The binder in this run covers a broad surface of the ATP synthase epsilon chain from Eubacteriales. Part of that surface is a face of strands and loops with many nonpolar side chains, and part is a helical region rich in arginine. The binder is a 68-residue minibinder with two helices joined by a long loop.

Target sequence: MEDRIHLCVMTSAGVKYEKIVHYAGLPLEDGDAGILAGHAPLLAAVRDGPVKCEFGNMTEYVCVGNGVVDVLENSVTLLVRAAEAAQDIDLSRAEASERRARERIERKEATTDMLRAKASLQRALARKKTYRLSSEKTPG

Starting binder: MEEISERAKELEELFIELFARYEVKAEANGLVPFIYDFDDDNESDEDYKLWDEFQDELIEELAERRSQ

This is the structural model for those sequences.
């Protein structure tokens, strides 16, 4: 009986996260998508954000940068710019990155820096969200 | 190790192949191909654009291979 999905998250440096799951929540550019076994083929762009991985009674999160997801025959493969398991996220460093990005945006200097500053902000916010989701198991 | 799906193995090989072409393009434009992590503040506008182009090529290649 196979209600299983093979989830793999990789960057150009190789596989960063690999798990057999019952559910994968994906941060697609046009909205969040939930993947269960038997899902139709999917090829889509991924935004910075948390990937939700449910297996047994456990939930884990992986923060990913933008990239591509391929869903085919119960295999979910993310080919992303960056990936960081929630347990590896240093919240203080993510908050520092957020502050640097906001300061760059607020200064409104060199126009060539604005795209980078906004992208850096989105990455920092994704890391914080992933950290909070992983640490929050109570309603509140 | 050998627990990943056959699909993921195929995609890893494709990713490595296509990323090598991205690296050649980056070097030809005077850029250093970067290994992106979330704390790297050295990203330039050109690096951002080049990754977007690479991402588009990756999607196109995957779509093409599915239709064959």
């Amino acid at each position: 009986m196979e209600d299983r999905i093979h989830l793999c998250v990789m960057t150009s440096a190789g596989v960063k996260y690999e798990k057999i799951v019952h559910y994968a929540g994906l941060p697609l550019e046009d909205g969040d998508a939930g993947i269960l076994a038997g899902h139709a083929p999917l090829l889509a762009a991924v935004r910075d954000g948390p990937v939700k991985c449910e297996f047994g009674n456990m939930t884990e999160y992986v923060c990913v940068g933008n990239g591509v997801v391929d869903v085919l025959e119960n295999s979910v493969t993310l080919l992303v710019r960056a990936a960081e398991a929630a347990q590896d996220i240093d919240l203080s460093r993510a908050e520092a990155s957020e502050r640097r990005a906001r300061e760059r945006i607020e200064r409104k200097e060199a126009t060539t820096d604005m795209l980078r500053a906004k992208a850096s902000l989105q990455r920092a916010l994704a890391r914080k969200k992933t950290y909070r989701l992983s640490s929050e198991k109570t309603p509140g | 190790m050998e627990e990943i799906s056959e699909r993921a193995k195929e995609l890893e090989e494709l990713f490595i192949e296509l990323f090598a072409r991205y690296e050649v393009k980056a070097e030809a434009n005077g850029l250093v191909p970067f290994i992106y992590d979330f704390d790297d503040d050295n990203e330039s506008d050109e690096d951002y654009k080049l990754w977007d182009e690479f991402q588009d090529e990756l999607i196109e290649e995957l779509a093409e291979r599915r239709s064959q």

All structures and binding outcomes here are computed, with nothing measured in a lab. In each round a script mutates the best design so far, and the result is compared with that design.

## Round 1

What does S5T+Y36D+E43Y+Y48E do to the starting binder? It gives a predicted gain and becomes the best design so far. Binder Tyr36 only grazed the target, whereas Asp36 forms a salt bridge with target Lys16 and hydrogen bonds to Thr11 and the Ala83 backbone. Tyr43 gives up salt bridges to target Arg81 and Arg123, but Glu48 takes them over, and Thr5 keeps the hydrogen bond to target Ser75. Well-placed acids probably help, though the mutations share the credit.

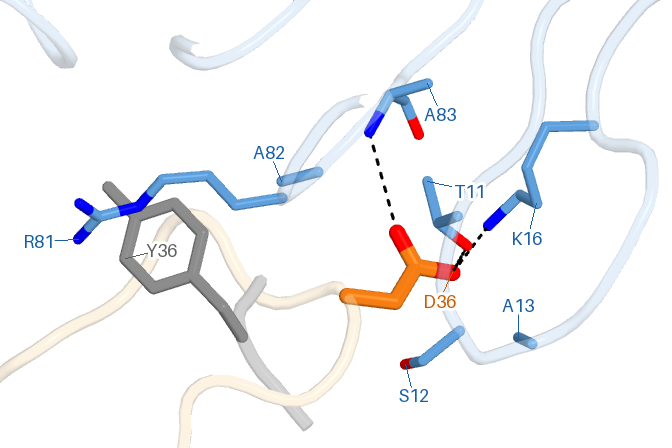
Y36D near target Thr11, Lys16 and Ala83, with the old side chain gray, the new one orange and target residues blue. Dashes in these pictures mark polar contacts in a single prediction; a bond that most other predictions lack is treated as absent in the text.

## Round 2

How does E12G+F34V+D40N fare? It is a better predicted binder and is carried forward. Binder Gly12 nearly loses touch with target Met10, Val34 rests against target Arg81 as phenylalanine did, and Asn40 drops the bonds to target Ser120 and Arg123. These mostly lost contacts do not explain the gain.

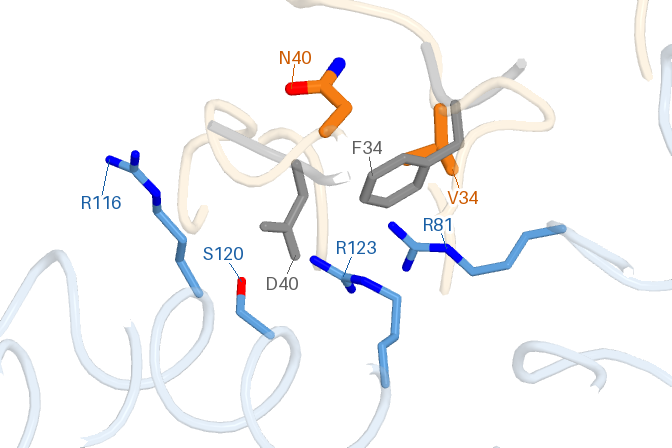
D40N and F34V with target Arg81, Ser120 and Arg123.

## Round 3

What follows from E2Y+F15Y+F38R+L58Y? A large predicted loss, so it is set aside. Binder Phe38 lay in a pocket lined by target Cys63, Val64, Gly65, Ala82 and Ala83. Arg38 leaves it, pairing with target Asp48 but sitting close to the like charges of Arg81 and Arg123. That likely outweighs Tyr15's new hydrogen bond to the target's Val80 backbone.

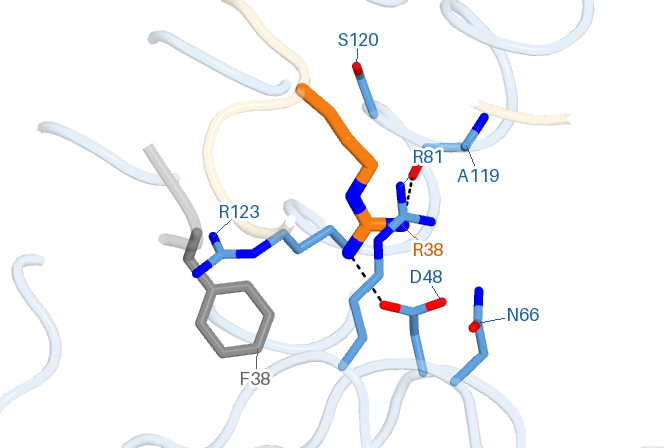
F38R with target Asp48, Arg81 and Arg123, the old binder overlaid on the new pose.

## Round 4

Does E2D+D52R+Q55N+L62P help or hurt? It is expected to hurt badly and is dropped. The model cannot place this binder reliably, so new contacts are unknown. Binder Leu62 had leaned on target Leu43, and proline, lacking a backbone NH, may disrupt the second helix there.

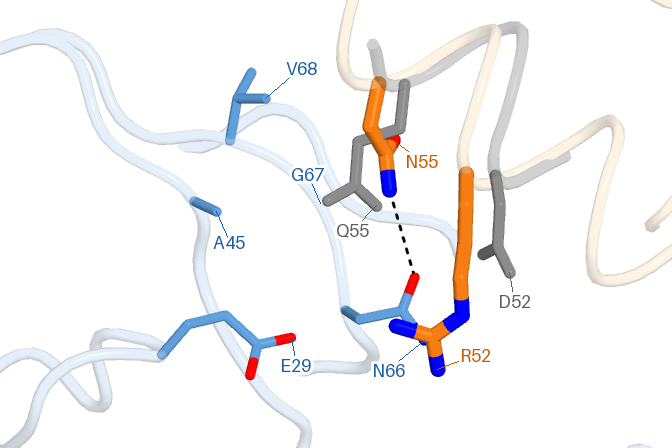
Q55N and D52R near target Asn66, Gly67 and Val68.

## Round 5

Where does F15Y+D39M+E48I+L58I lead? To a much poorer predicted binder, which is not kept. Binder Met39 cannot make aspartate's salt bridges to target Arg93 and Arg127, and Ile48 forfeits those to Arg81 and Arg123. Ile58 also loses target Leu79. Nonpolar side chains seem poor substitutes for acids among these arginines.

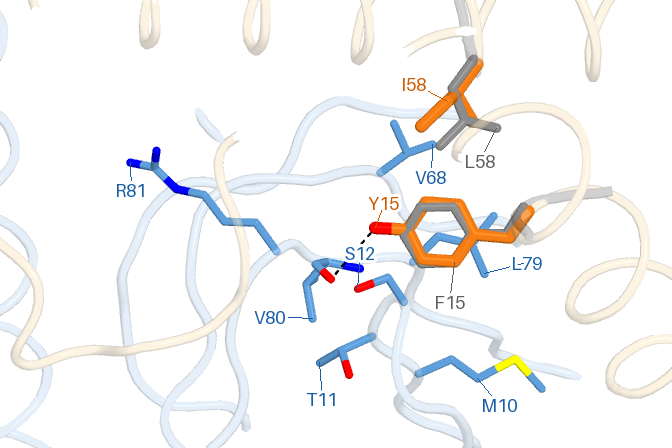
F15Y and L58I with target Thr11, Val68, Leu79 and Val80.

## Round 6

What about E3Y+W51N+D52Q? It is predicted to diminish binding and is discarded. Binder Trp51 lay against target Val80 and Arg81 and hydrogen bonded to Asn66, while the smaller Asn51 only skims Arg81. Positions 3 and 52 make little contact before or after, so the missing ring is the likeliest cause.

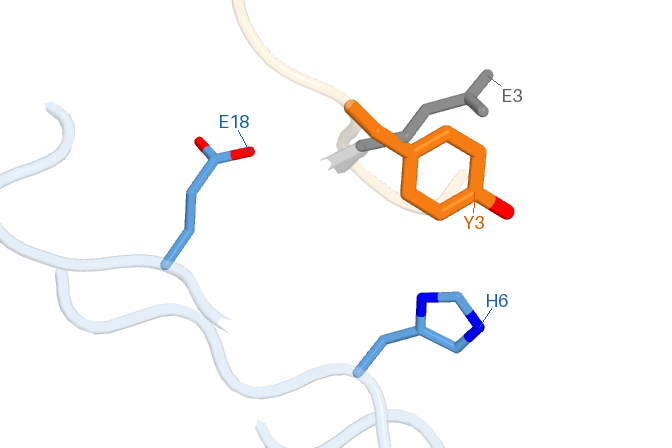
E3Y beside target His6 and Glu18.

## Round 7

How does D36N+N42M+E48L+L58I compare? The predicted loss is large, and the round 2 design stays. Binder Asn36 still hydrogen bonds to target Thr11 but has no charge to pair with Lys16. Leu48 loses the bridges to target Arg81 and Arg123, and Ile58 again misses Leu79. The lost charges probably matter most.

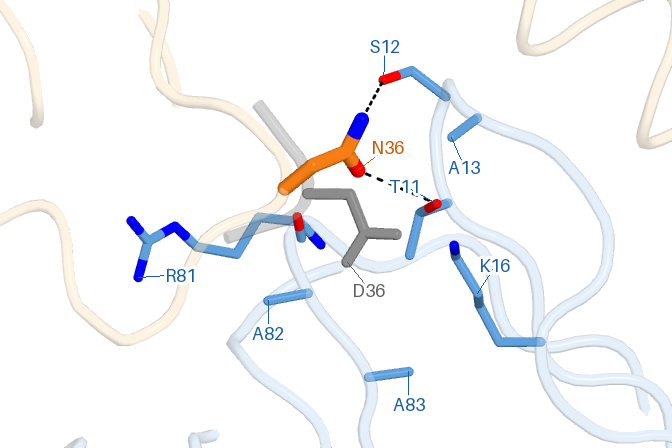
D36N with target Thr11, Lys16, Arg81 and Ala83.

## Round 8

What is the effect of T5V+I16L+E48K? It is predicted to diminish binding sharply and goes no further. Binder Lys48 brings a positive charge where glutamate paired with target Arg81 and Arg123, and it finds no lasting contact, plausibly through repulsion. Val5 lacks the hydroxyl that bonded to target Ser75, and Leu16's closer contact with target Ser12 does not appear to compensate.

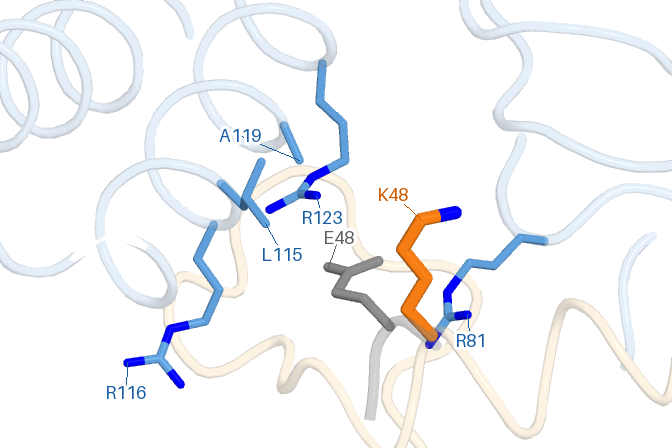
E48K with target Arg81, Leu115 and Arg123.

## Round 9

What happens with F19D+W51E+I59V? It is a far poorer predicted binder, with no dependable docking position, and is rejected. Binder Phe19 had covered target Ser12, Trp51 covered Val80 and Arg81, and Ile59 reached Leu43, Ala45 and Val68. Shrinking all three and charging two probably strips away too much nonpolar contact.

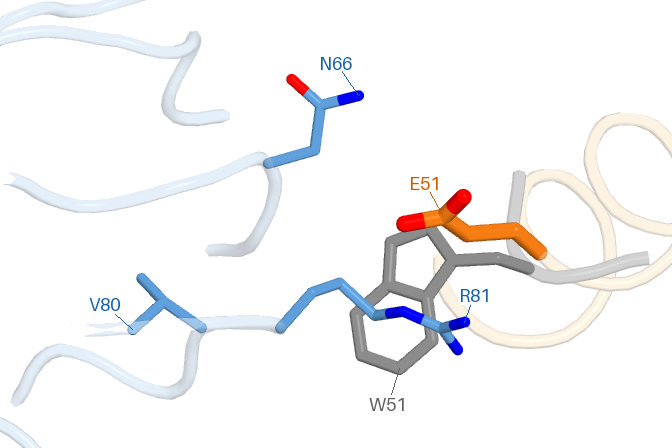
W51E near target Asn66, Val80 and Arg81.

## Round 10

Does I4V+R7Y+Q55R shift the balance? Predicted binding is essentially unchanged, so the best design so far stands. Binder Tyr7 swaps a salt bridge with target Asp70 for a hydrogen bond, Arg55 gains a salt bridge with target Glu29, and Val4 settles against target His6 and Ser75 as binder Thr5 lets go of Ser75. The gains and losses may cancel.

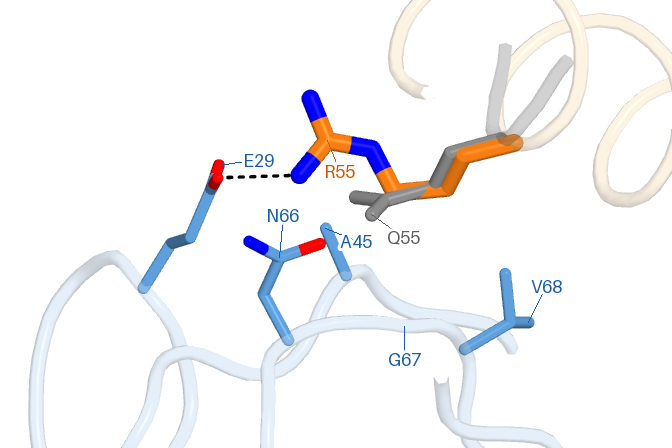
Q55R with target Glu29 and Gly67.

## Round 11

How does D39N+D41E+N42Q+E48M turn out? It brings a steep predicted loss and is left behind. Binder Glu41 preserves the salt bridges to target Arg100 and Arg104. However, Asn39 replaces its bridges with neutral contacts to target Arg93 and Arg127, and Met48 abandons Arg81 and Arg123. Neutralizing these acids again looks costly.

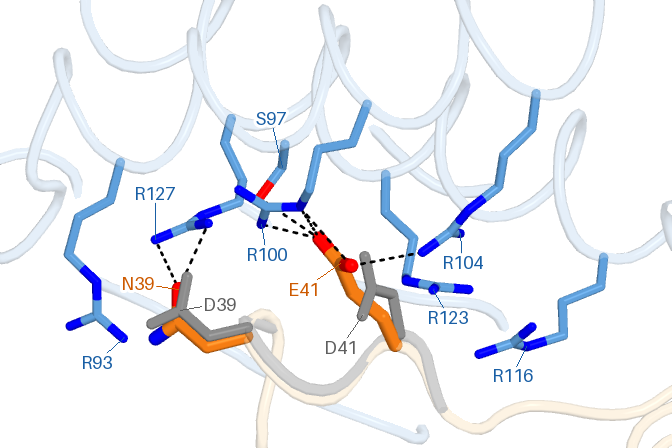
D41E and D39N among target Arg93, Arg100, Arg104 and Arg127.

## Round 12

What comes of R7Y+F15Y+D37Y+K49I? It is expected to hurt and is not adopted. Binder Tyr37 gains contacts with target Asp48, Gly65 and Arg123, and Tyr15 bonds to the target's Val80 backbone. Meanwhile Tyr7 gives up the salt bridge to target Asp70, Ile49 leaves target Leu115, and binder Thr5 and Asp36 lose hydrogen bonds. The contacts single out no clear cause.

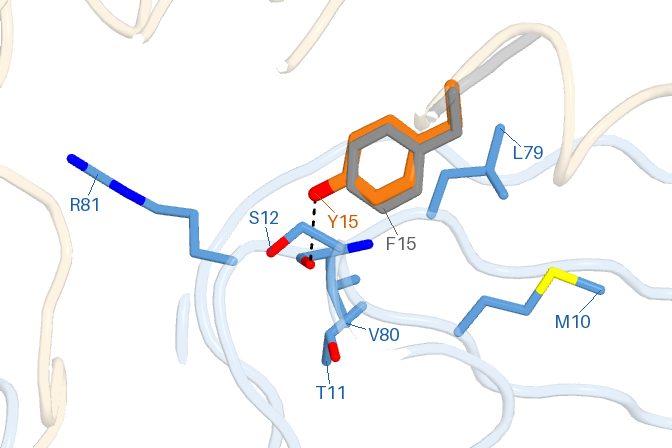
F15Y with target Thr11, Ser12, Leu79 and Val80.

## Round 13

Where does L11K+F38N+D45L+L58R land? It is expected to hurt greatly and is dropped, with no trustworthy placement on the target. Binder Phe38 had filled its pocket, Leu11 met target Asp70 and Thr77, and Leu58 met Val68 and Leu79. Polar replacements plausibly undo these contacts, though losing Asp45, which bonded to the target's backbone, may contribute.

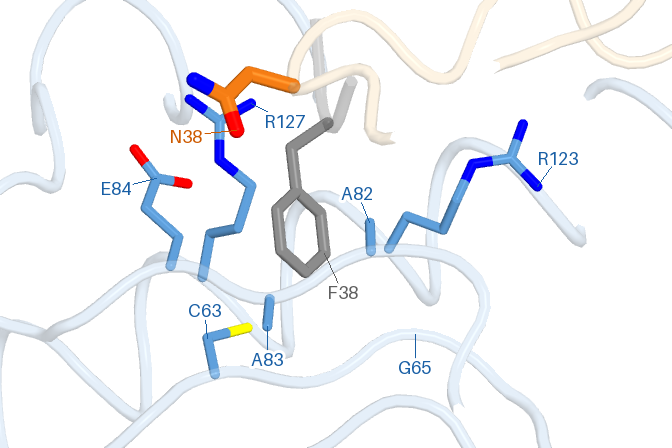
F38N near target Cys63, Gly65, Ala82 and Ala83.

## Round 14

What does I35T+Q55V change? It is predicted to boost binding and becomes the best design so far. Binder Val55 stays against target Gly67 without glutamine's hydrogen bond, and position 35 remains marginal. Elsewhere, binder Asp52 gains a hydrogen bond to target Asn66 and Ile4 meets target Cys8. The fit may improve indirectly, but the cause is unclear.

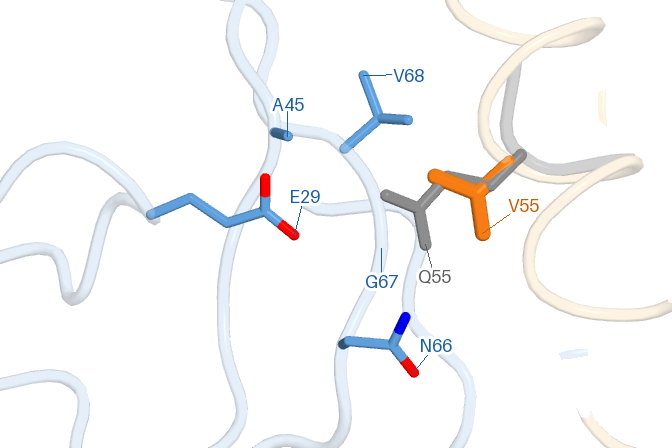
Q55V with target Asn66, Gly67 and Val68.

## Round 15

How does E3A+I4R+D36W+D39A perform? It is a much poorer predicted binder and is not retained. Binder Trp36 forfeits target Lys16 and Thr11 and moves onto Cys63 and Val64, which binder Phe38 loses, suggesting that the rings compete for one pocket. Ala39 also surrenders the salt bridges to target Arg93 and Arg127.

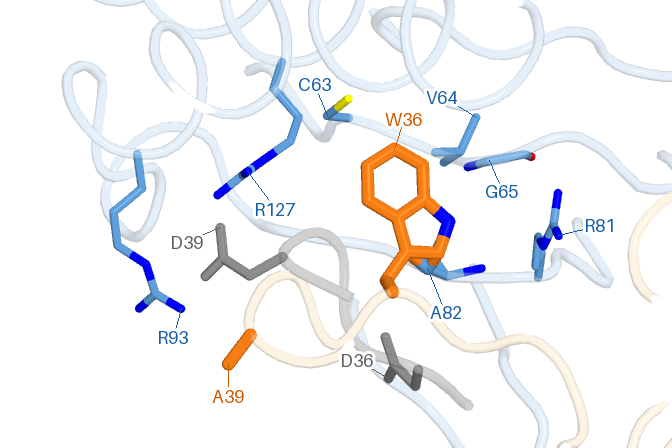
D36W and D39A with target Cys63, Val64, Arg93 and Arg127, the old binder overlaid on the new pose.

## Round 16

What results from I4T+D39N+Y43H+S44F? A large predicted loss, so the round 14 design stays. Binder Thr4 gains hydrogen bonds to target Glu18, but His43 loses a backbone bond to target Arg116 and Phe44 adds little. Asn39 again cannot form salt bridges with target Arg93 and Arg127, a likely contributor.

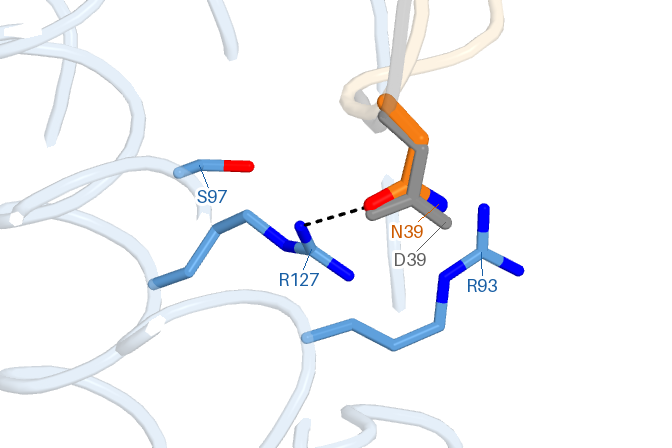
D39N with target Arg93, Ser97 and Arg127.

## What this target favors

The best design overall comes from round 14 and carries S5T+E12G+F34V+I35T+Y36D+D40N+E43Y+Y48E+Q55V. It is a far better predicted binder than the start, and its interface is modelled with confidence.

Final binder: MEEITERAKELGELFIELFARYEVKAEANGLVPVTDDFDNDNYSDEDEKLWDEFVDELIEELAERRSQ

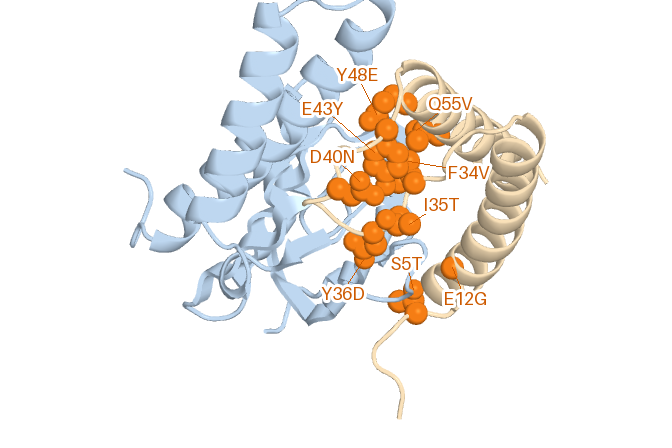
The final complex, with the target pale blue, the binder pale orange and side chains that differ from the start as orange spheres.

Because mutations always came in groups, the lessons for individual positions are inferences. The predictions favor acids facing the target's basic residues: binder Asp36 at Lys16, Asp39 at Arg93 and Arg127, and Glu48 at Arg81 and Arg123. Every variant that removed one of these showed a large predicted loss. Binder Asp41 also pairs with target Arg100 and Arg104, while the acid at position 40 appears dispensable.

The predictions also favor binder Phe38 in the pocket around target Val64 and Ala82, a large aromatic at 51 over target Val80 and Arg81, and nonpolar Leu58, Ile59 and Leu62 across the strand face. Binder positions 7 and 55 seem more tolerant. What the predictions disfavor is neutralizing or reversing the key acids, making the nonpolar anchors polar, crowding Phe38 with another ring at 36, and putting proline in the second helix.